# Nanobody mutations against ribosomal-protein-alanine N-acetyltransferase

The target is ribosomal-protein-alanine N-acetyltransferase from Lactobacillales.

Target sequence: MNHCGTQEIESERLLLRKFEENDAELMYKNWANDTEVTQFLTWPAHESSDETRSLLKNGILSYEDPDTYRWCIVLKETGEPIGSISVVSISTRVESVELGYCIGKEYWNKGFMTETLKEIVFFLFKDIGVNRIEAHVDPRNAGSGKVLEKSGLTYTGLRRQVAINNTGLCDIMTYEIIRQDYSSL

Starting nanobody, numbered sequentially rather than by an antibody scheme: QVQLVESGGGLVQPGGSLRLSCAASGFTLSSYSLLFMGWFRQAPGQGLEAVAAIRASNGNTYYADSVKGRFTISRDNSKNTLYLQMNSLRAEDTAVYYCAALFLGKGYTTGLFDYWGQGTLVTVSS

Backbone model:
Amino acid sequence: MNHCGTQEIESERLLLRKFEENDAELMYKNWANDTEVTQFLTWPAHESSDETRSLLKNGILSYEDPDTYRWCIVLKETGEPIGSISVVSISTRVESVELGYCIGKEYWNKGFMTETLKEIVFFLFKDIGVNRIEAHVDPRNAGSGKVLEKSGLTYTGLRRQVAINNTGLCDIMTYEIIRQDYSSL
Amino acid sequence: QVQLVESGGGLVQPGGSLRLSCAASGFTLSSYSLLFMGWFRQAPGQGLEAVAAIRASNGNTYYADSVKGRFTISRDNSKNTLYLQMNSLRAEDTAVYYCAALFLGKGYTTGLFDYWGQGTLVTVSS
Repeated sequence: MNHCGTQEIESERLLLRKFEENDAELMYKNWANDTEVTQFLTWPAHESSDETRSLLKNGILSYEDPDTYRWCIVLKETGEPIGSISVVSISTRVESVELGYCIGKEYWNKGFMTETLKEIVFFLFKDIGVNRIEAHVDPRNAGSGKVLEKSGLTYTGLRRQVAINNTGLCDIMTYEIIRQDYSSL
Repeated sequence: QVQLVESGGGLVQPGGSLRLSCAASGFTLSSYSLLFMGWFRQAPGQGLEAVAAIRASNGNTYYADSVKGRFTISRDNSKNTLYLQMNSLRAEDTAVYYCAALFLGKGYTTGLFDYWGQGTLVTVSS
């Protein structure tokens, strides 16, 4: 793996960039205050844009690390942040990364997260040189599993009662893709 | 460096009680970036399973169905220590028990914990 940090990526409808402190108000408005968005995540919905701003301010320092991969998803049509995608875990030994993501409810079912995932998967295989990409989904979040399948990841298993999210102790489904399978596409 | 050190395991008879402790260092249990602390266990020949968790920000607790009403997770932020009170112990509670922490890190996860202790063995046997 050749870590190069969070690079700006452009797709047909989206700009993927680093978060900025001034994203706080739109992040709060568009997804971070929404309990439907955060239901299967590990962090509670934000109670104010000041909370969002504090978290962004603290998180921005991590961009100096070359293994930080955290994108703000910006809709080009409006210029607004609509969601986030990140590498949440890295295994250097087997060159594997785990993705986590969320998008505002108003932007569901429009292909935006699938478009995002395809760009991130390409970047991770091509520019970083990872061998394996995985994501974990609460089975009750069927929409997230469908997005992963549309993005080329394959369901490989259920692990029961091994995780926690805003609903409490939960199962996870694992989706993954390896470089060998990606290169065949 | 985040470290978690469990203690309090041992041999106990069915129906007995034990209290596990997890001493945390390298962070405080009141840290803004800490999302959850939890207890997991692994019985011989079985997979890892979650036992209990506590949300750092508000102290809300969560339990596996197999332990509800018998186990209590708690913490003492002034001692930087997580606890698991285990009452009415059964043979099926025999396992290595692990303390774990989940932080608001570089991104989001479905709740797989970031840091783990070495584990402490609990044996429930006549």

All structures and binding outcomes here are predictions drawn from a modelled interface, not measurements.

Mutant 1. K106T with T110V scores below the starting nanobody, which remains the working design. Binder Lys106 forms a salt bridge with target Asp67, touches Thr68 and makes a backbone hydrogen bond to Arg70, while binder Thr110 rests on target His136. The mutant cannot be placed reliably, so its contacts are unknown. Losing the positive charge is a plausible cost, as is losing the hydroxyl at 110.

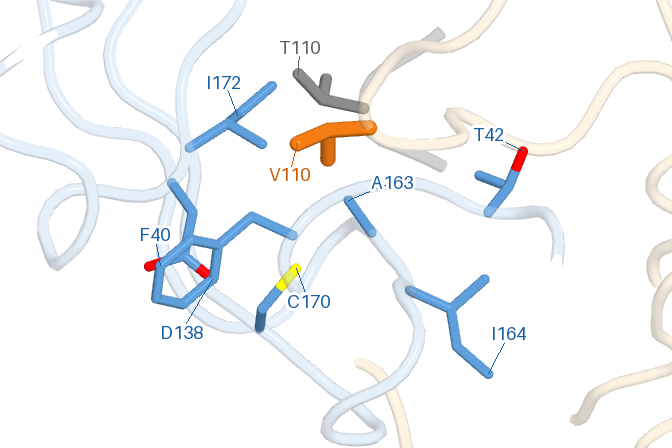
T110V, with the old side chain in gray, the new one in orange and target residues, including Thr42, Asp138 and Ile164, in blue. Each close-up shows one of several predicted models, with close polar atoms joined by dashes; a bond that most other predictions lack is treated as absent in the text.

Mutant 2. L35I with Y62L is disfavored by the calculation. Binder Leu35 only grazes target Thr42, whereas binder Tyr62 lies against target Ile164 and Gly168. No dependable binding mode emerges. A flat ring may cover this target loop better than branched leucine, though the effect of L35I cannot be separated.

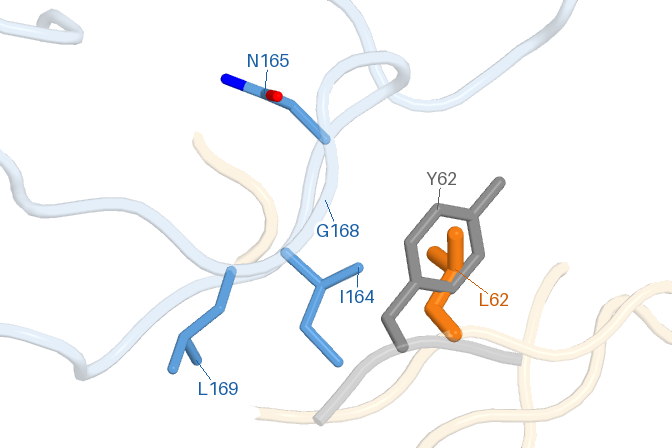
Y62L beside target Ile164, Asn165, Gly168 and Leu169.

Mutant 3. Y62I with G107V is predicted to bind worse. The ring at 62 again gives way to an aliphatic group, and valine adds bulk where binder Gly107 skims target Ser86 and Val88. With the mutant's position uncertain, either lost packing or a crowded CDR3 loop could be responsible.

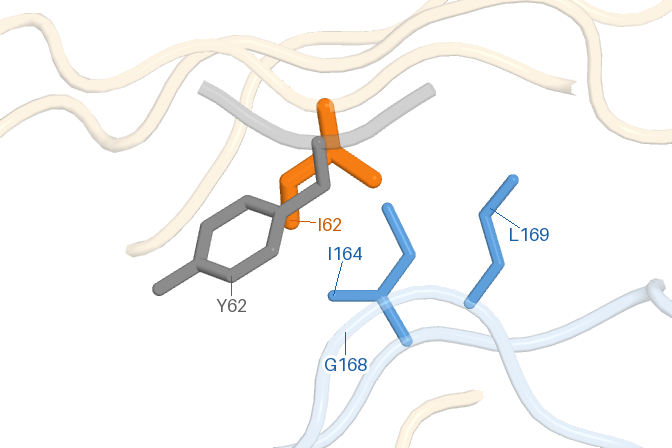
Y62I near target Ile164, Gly168 and Leu169.

Mutant 4. With T110M and G111L, the modelled interface deteriorates. In the working design, Thr110 meets target His136, and Gly111 shares a main-chain hydrogen bond with target Ile164. Two larger side chains may hinder that close approach, but there is no trustworthy structure to confirm it.

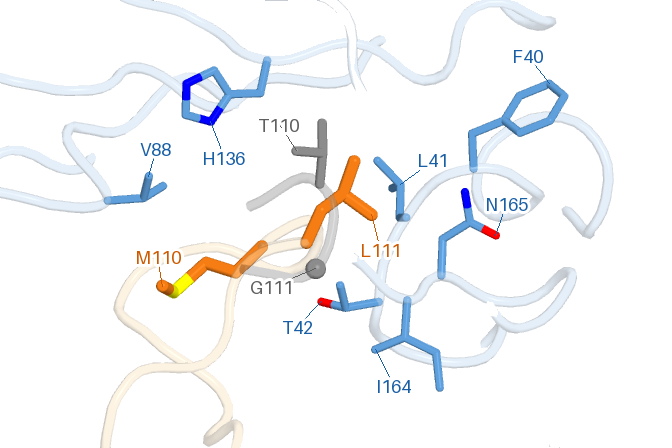
T110M and G111L laid onto the earlier pose, among target Thr42, Val88, His136 and Ile164.

Mutant 5. Y108P with T109S scores above the working design and replaces it. Binder Tyr108 contacts target Trp43, Ser84 and Cys102; its proline replacement keeps Cys102 and settles against target Leu41, Gly100 and Tyr101. At binder position 109, threonine's packing against target Thr42 becomes serine's light contact with Phe40, Leu41 and Thr42. Proline may stiffen CDR3 in a useful shape while offering a compact nonpolar surface, although the gain belongs to the pair.

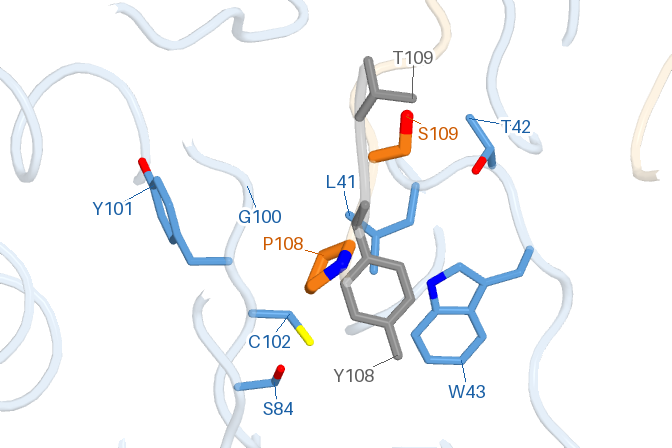
Y108P and T109S with target Leu41, Thr42, Trp43, Ser84 and Gly100 to Cys102.

Mutant 6. R55Y with G111Y is strongly disfavored. Binder Arg55 hydrogen-bonds to the backbone of target Thr42 and to target Asn166, a bridge that tyrosine's single hydroxyl is unlikely to reproduce. The other tyrosine adds a ring where the binder's backbone pairs with target Ile164. Both are plausible liabilities, and the model finds no convincing placement.

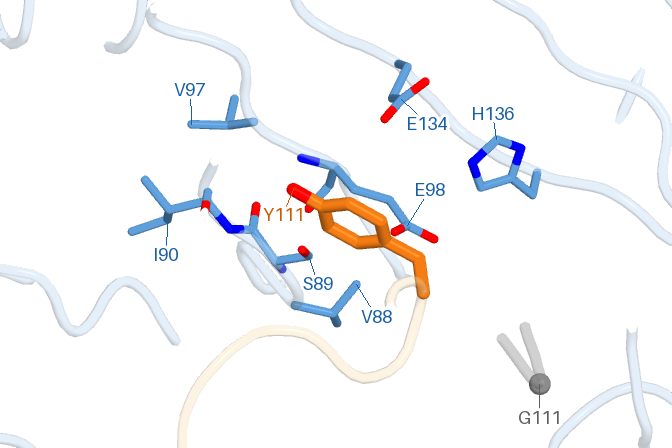
G111Y superimposed on the earlier pose, near target Val88, Glu98, Glu134 and His136.

Mutant 7. P108S with S109T scores far below the working design. Position 109 regains its original threonine, while small, polar serine replaces the proline lying against target Leu41 and Gly100 to Cys102. The new contacts are unresolved. Since both tyrosine and proline provide packing at 108, serine may simply offer too little nonpolar surface.

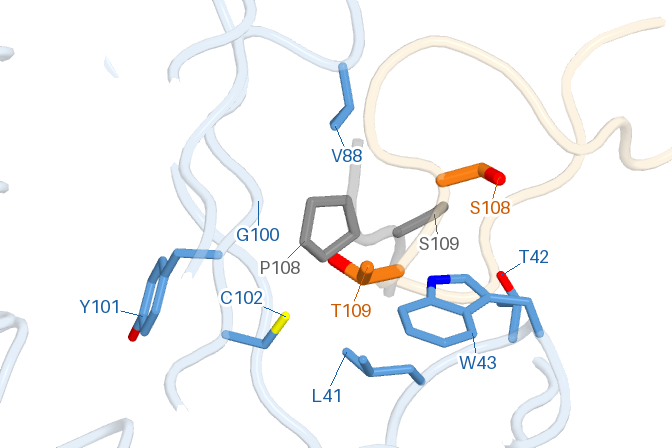
P108S and S109T overlaid on the earlier pose, beside target Leu41 to Trp43 and Gly100 to Cys102.

Mutant 8. G107F with L112P is predicted to bind much worse. Phenylalanine introduces a large ring near target Ser86 and Val88, and proline removes the leucine that contacts target His136 and Ile172. Proline also constrains the backbone next to binder Gly111 and its hydrogen bond. Crowding and loop distortion remain inferences, because the complex is poorly defined.

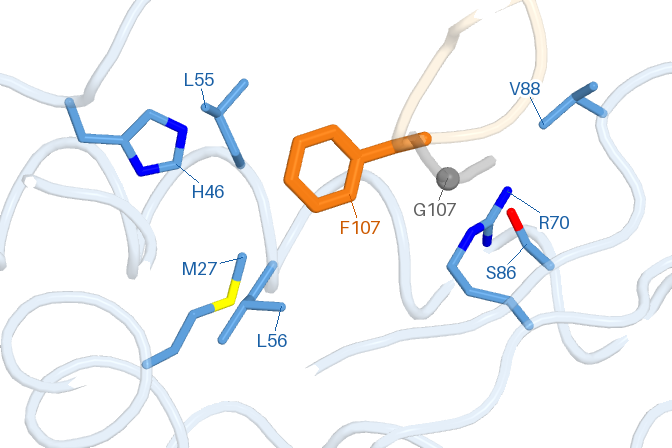
G107F amid target Leu55, Leu56, Arg70, Ser86 and Val88.

Mutant 9. Under G111S and L112Y, the modelled interface deteriorates sharply. The mutant has no reliable orientation, so the fate of the backbone bond to target Ile164 is unknown. Tyrosine may fit less well than leucine against target His136 and Ile172, or serine may restrict a turn that glycine allows.

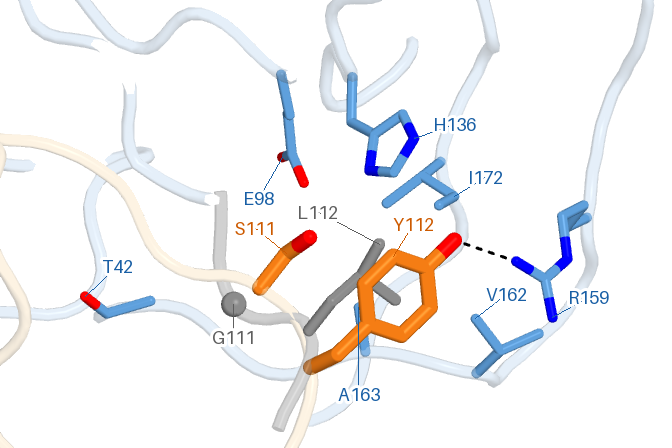
L112Y and G111S with target Glu98, His136, Arg159, Val162 and Ile172.

Mutant 10. The calculation heavily disfavors G107Q with S109W. Both original binder residues are small and make only glancing contact, Gly107 with target Ser86 and Val88, and Ser109 with target Phe40 to Thr42. Enlarging them yields no credible complex, which suggests that light contact need not mean spare room.

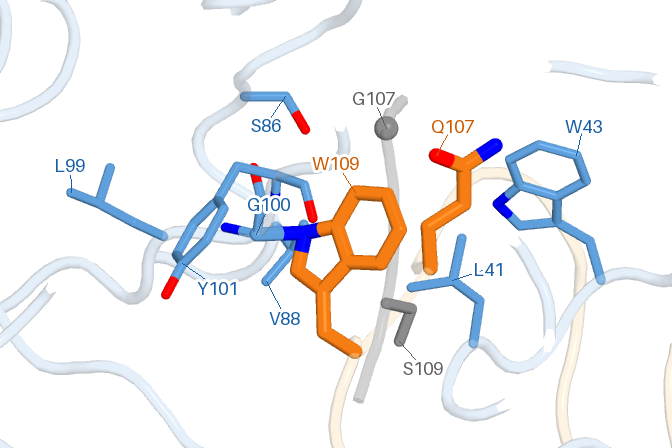
S109W and G107Q near target Leu41, Trp43, Ser86, Val88 and Tyr101.

Mutant 11. L35F with G107T scores far below the working design. There, Leu35 sits against target Thr42, and Gly107 still skims target Ser86 and Val88; the mutant's arrangement is uncertain. Valine, phenylalanine, glutamine and threonine at 107 all appear in disfavored mutants. This points to a need for glycine's size or flexibility, though each comes with a second mutation.

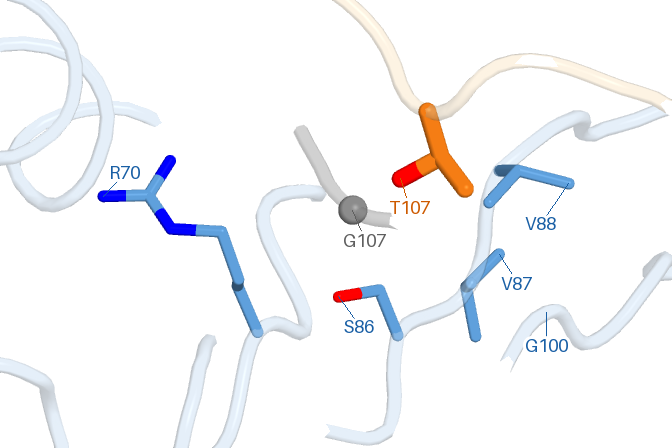
G107T placed on the earlier pose, beside target Arg70, Ser86, Val87, Val88 and Gly100.

Mutant 12. Y32E with S33L is favored by the calculation, and both mutations join the working design. Binder Tyr32 leans on target Leu55, but glutamate there holds no stable contact, and neither serine nor leucine at 33 engages the target consistently. The tyrosine contact therefore seems dispensable. The contacts do not explain the gain.

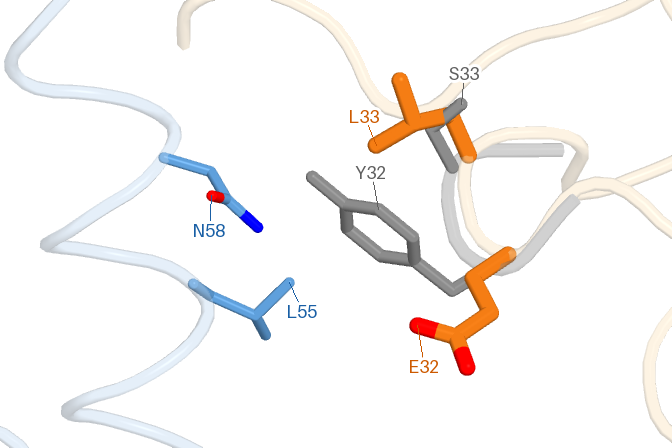
Y32E and S33L with target Leu55 and Asn58.

Mutant 13. T110N with G111T is predicted to bind worse. Binder Thr110 now hydrogen-bonds to target Glu98 as well as touching His136, and asparagine trades both for contact with target Val88. Binder Thr111 keeps the main-chain bond to target Ile164 and adds packing against Ala163 and Ile164. That bond thus does not require glycine, and the lost Glu98 interaction is a plausible cause, though strain at 111 is also possible.

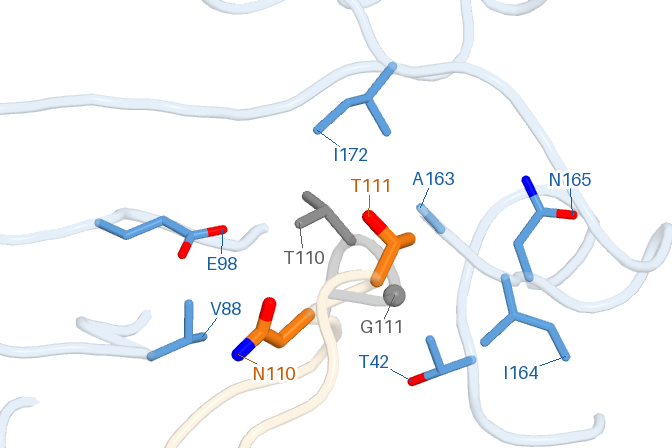
T110N and G111T among target Val88, Glu98, Ala163 and Ile164.

Mutant 14. Y62R with L112R is disfavored by a wide margin. Binder Tyr62 covers target Ile164 and Gly168, and binder Leu112 nestles against target His136, Val162 and Ile172. The mutant cannot be positioned with confidence. Burying charge on these largely nonpolar patches is probably costly, and nearby target Arg159 may repel an arginine at 112.

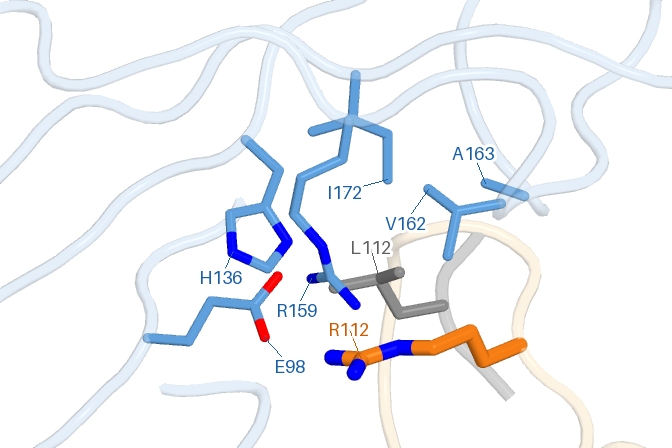
L112R near target Glu98, His136, Arg159, Val162 and Ile172.

Mutant 15. With N60E and S109P the modelled interface improves, and both are carried forward. Binder position 60 has no lasting target contact before or after. At 109, serine's packing against target Thr42 becomes a backbone hydrogen bond from proline to the same residue. Elsewhere, binder Ala53, Lys106 and Pro108 gain contacts with target Ile164, Val88 and Trp43, respectively. In exchange, binder Leu102 leaves target Thr42, binder Pro108 leaves target Leu41, and binder Lys106 loses a backbone bond to target Ser86. Adjacent prolines may reseat the loop, but N60E could also contribute.

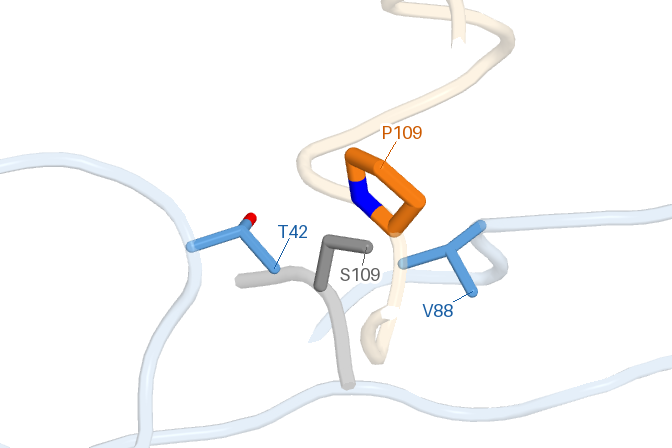
S109P with target Thr42 and Val88.

Mutant 16. R55N with K106L is predicted to bind far worse. Binder Arg55 bonds to the target's Thr42 backbone and Asn166 while lying against Pro44. Binder Lys106 pairs with target Asp67, makes a backbone bond to Arg70 and touches Val88. No secure pose is found, but asparagine probably lacks arginine's reach, and leucine cannot form the salt bridge.

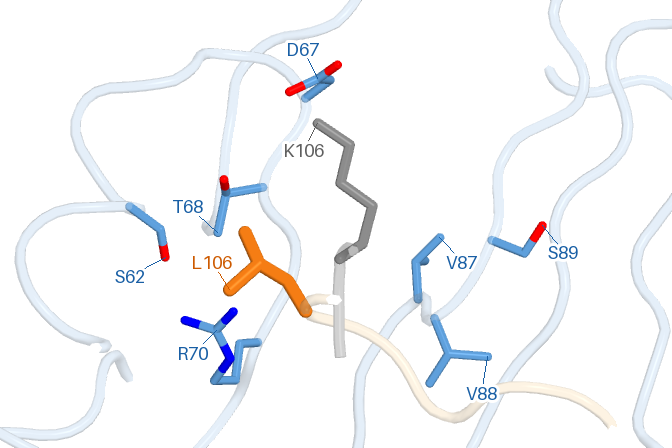
K106L set onto the earlier pose, near target Asp67, Thr68, Arg70 and Val88.

The best design is mutant 15, which carries Y32E, S33L, N60E, Y108P and T109P relative to the start. It scores far above the starting nanobody, and its predicted interface is moderately confident.

Final sequence: QVQLVESGGGLVQPGGSLRLSCAASGFTLSSELLLFMGWFRQAPGQGLEAVAAIRASNGETYYADSVKGRFTISRDNSKNTLYLQMNSLRAEDTAVYYCAALFLGKGPPTGLFDYWGQGTLVTVSS

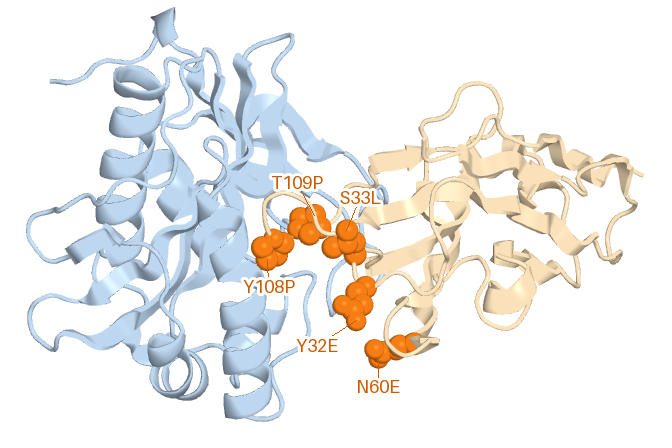
The final complex, with the target in pale blue, the binder in pale orange and side chains that differ from the start as orange spheres.

Against this target, the predictions favor a compact CDR3. Binder Lys106 supplies a positive charge for target Asp67, followed by glycine at 107. Prolines at 108 and 109 meet target Trp43 and Thr42, and threonine at 110 hydrogen-bonds to target Glu98. Glycine at 111 pairs with the backbone of target Ile164, and leucine at 112 suits target His136 and Val162.

The favored designs also surround target Ile164 with the binder's Phe36, Ala53, Tyr62 and Phe113, and keep a long hydrogen-bond donor, Arg55, between target Thr42 and Asn166. In the binder's framework, Phe40 meets target Val162 and Ala50 shares a backbone bond with target Gln161, although neither is tested by mutation.

The calculations argue against bulk at binder positions 107 and 111, serine at 108, tryptophan at 109, charge on the nonpolar patches facing 62 and 112, and loss of Arg55, Tyr62 or Lys106. Because every mutant pairs two mutations, each of these single-position preferences remains an inference.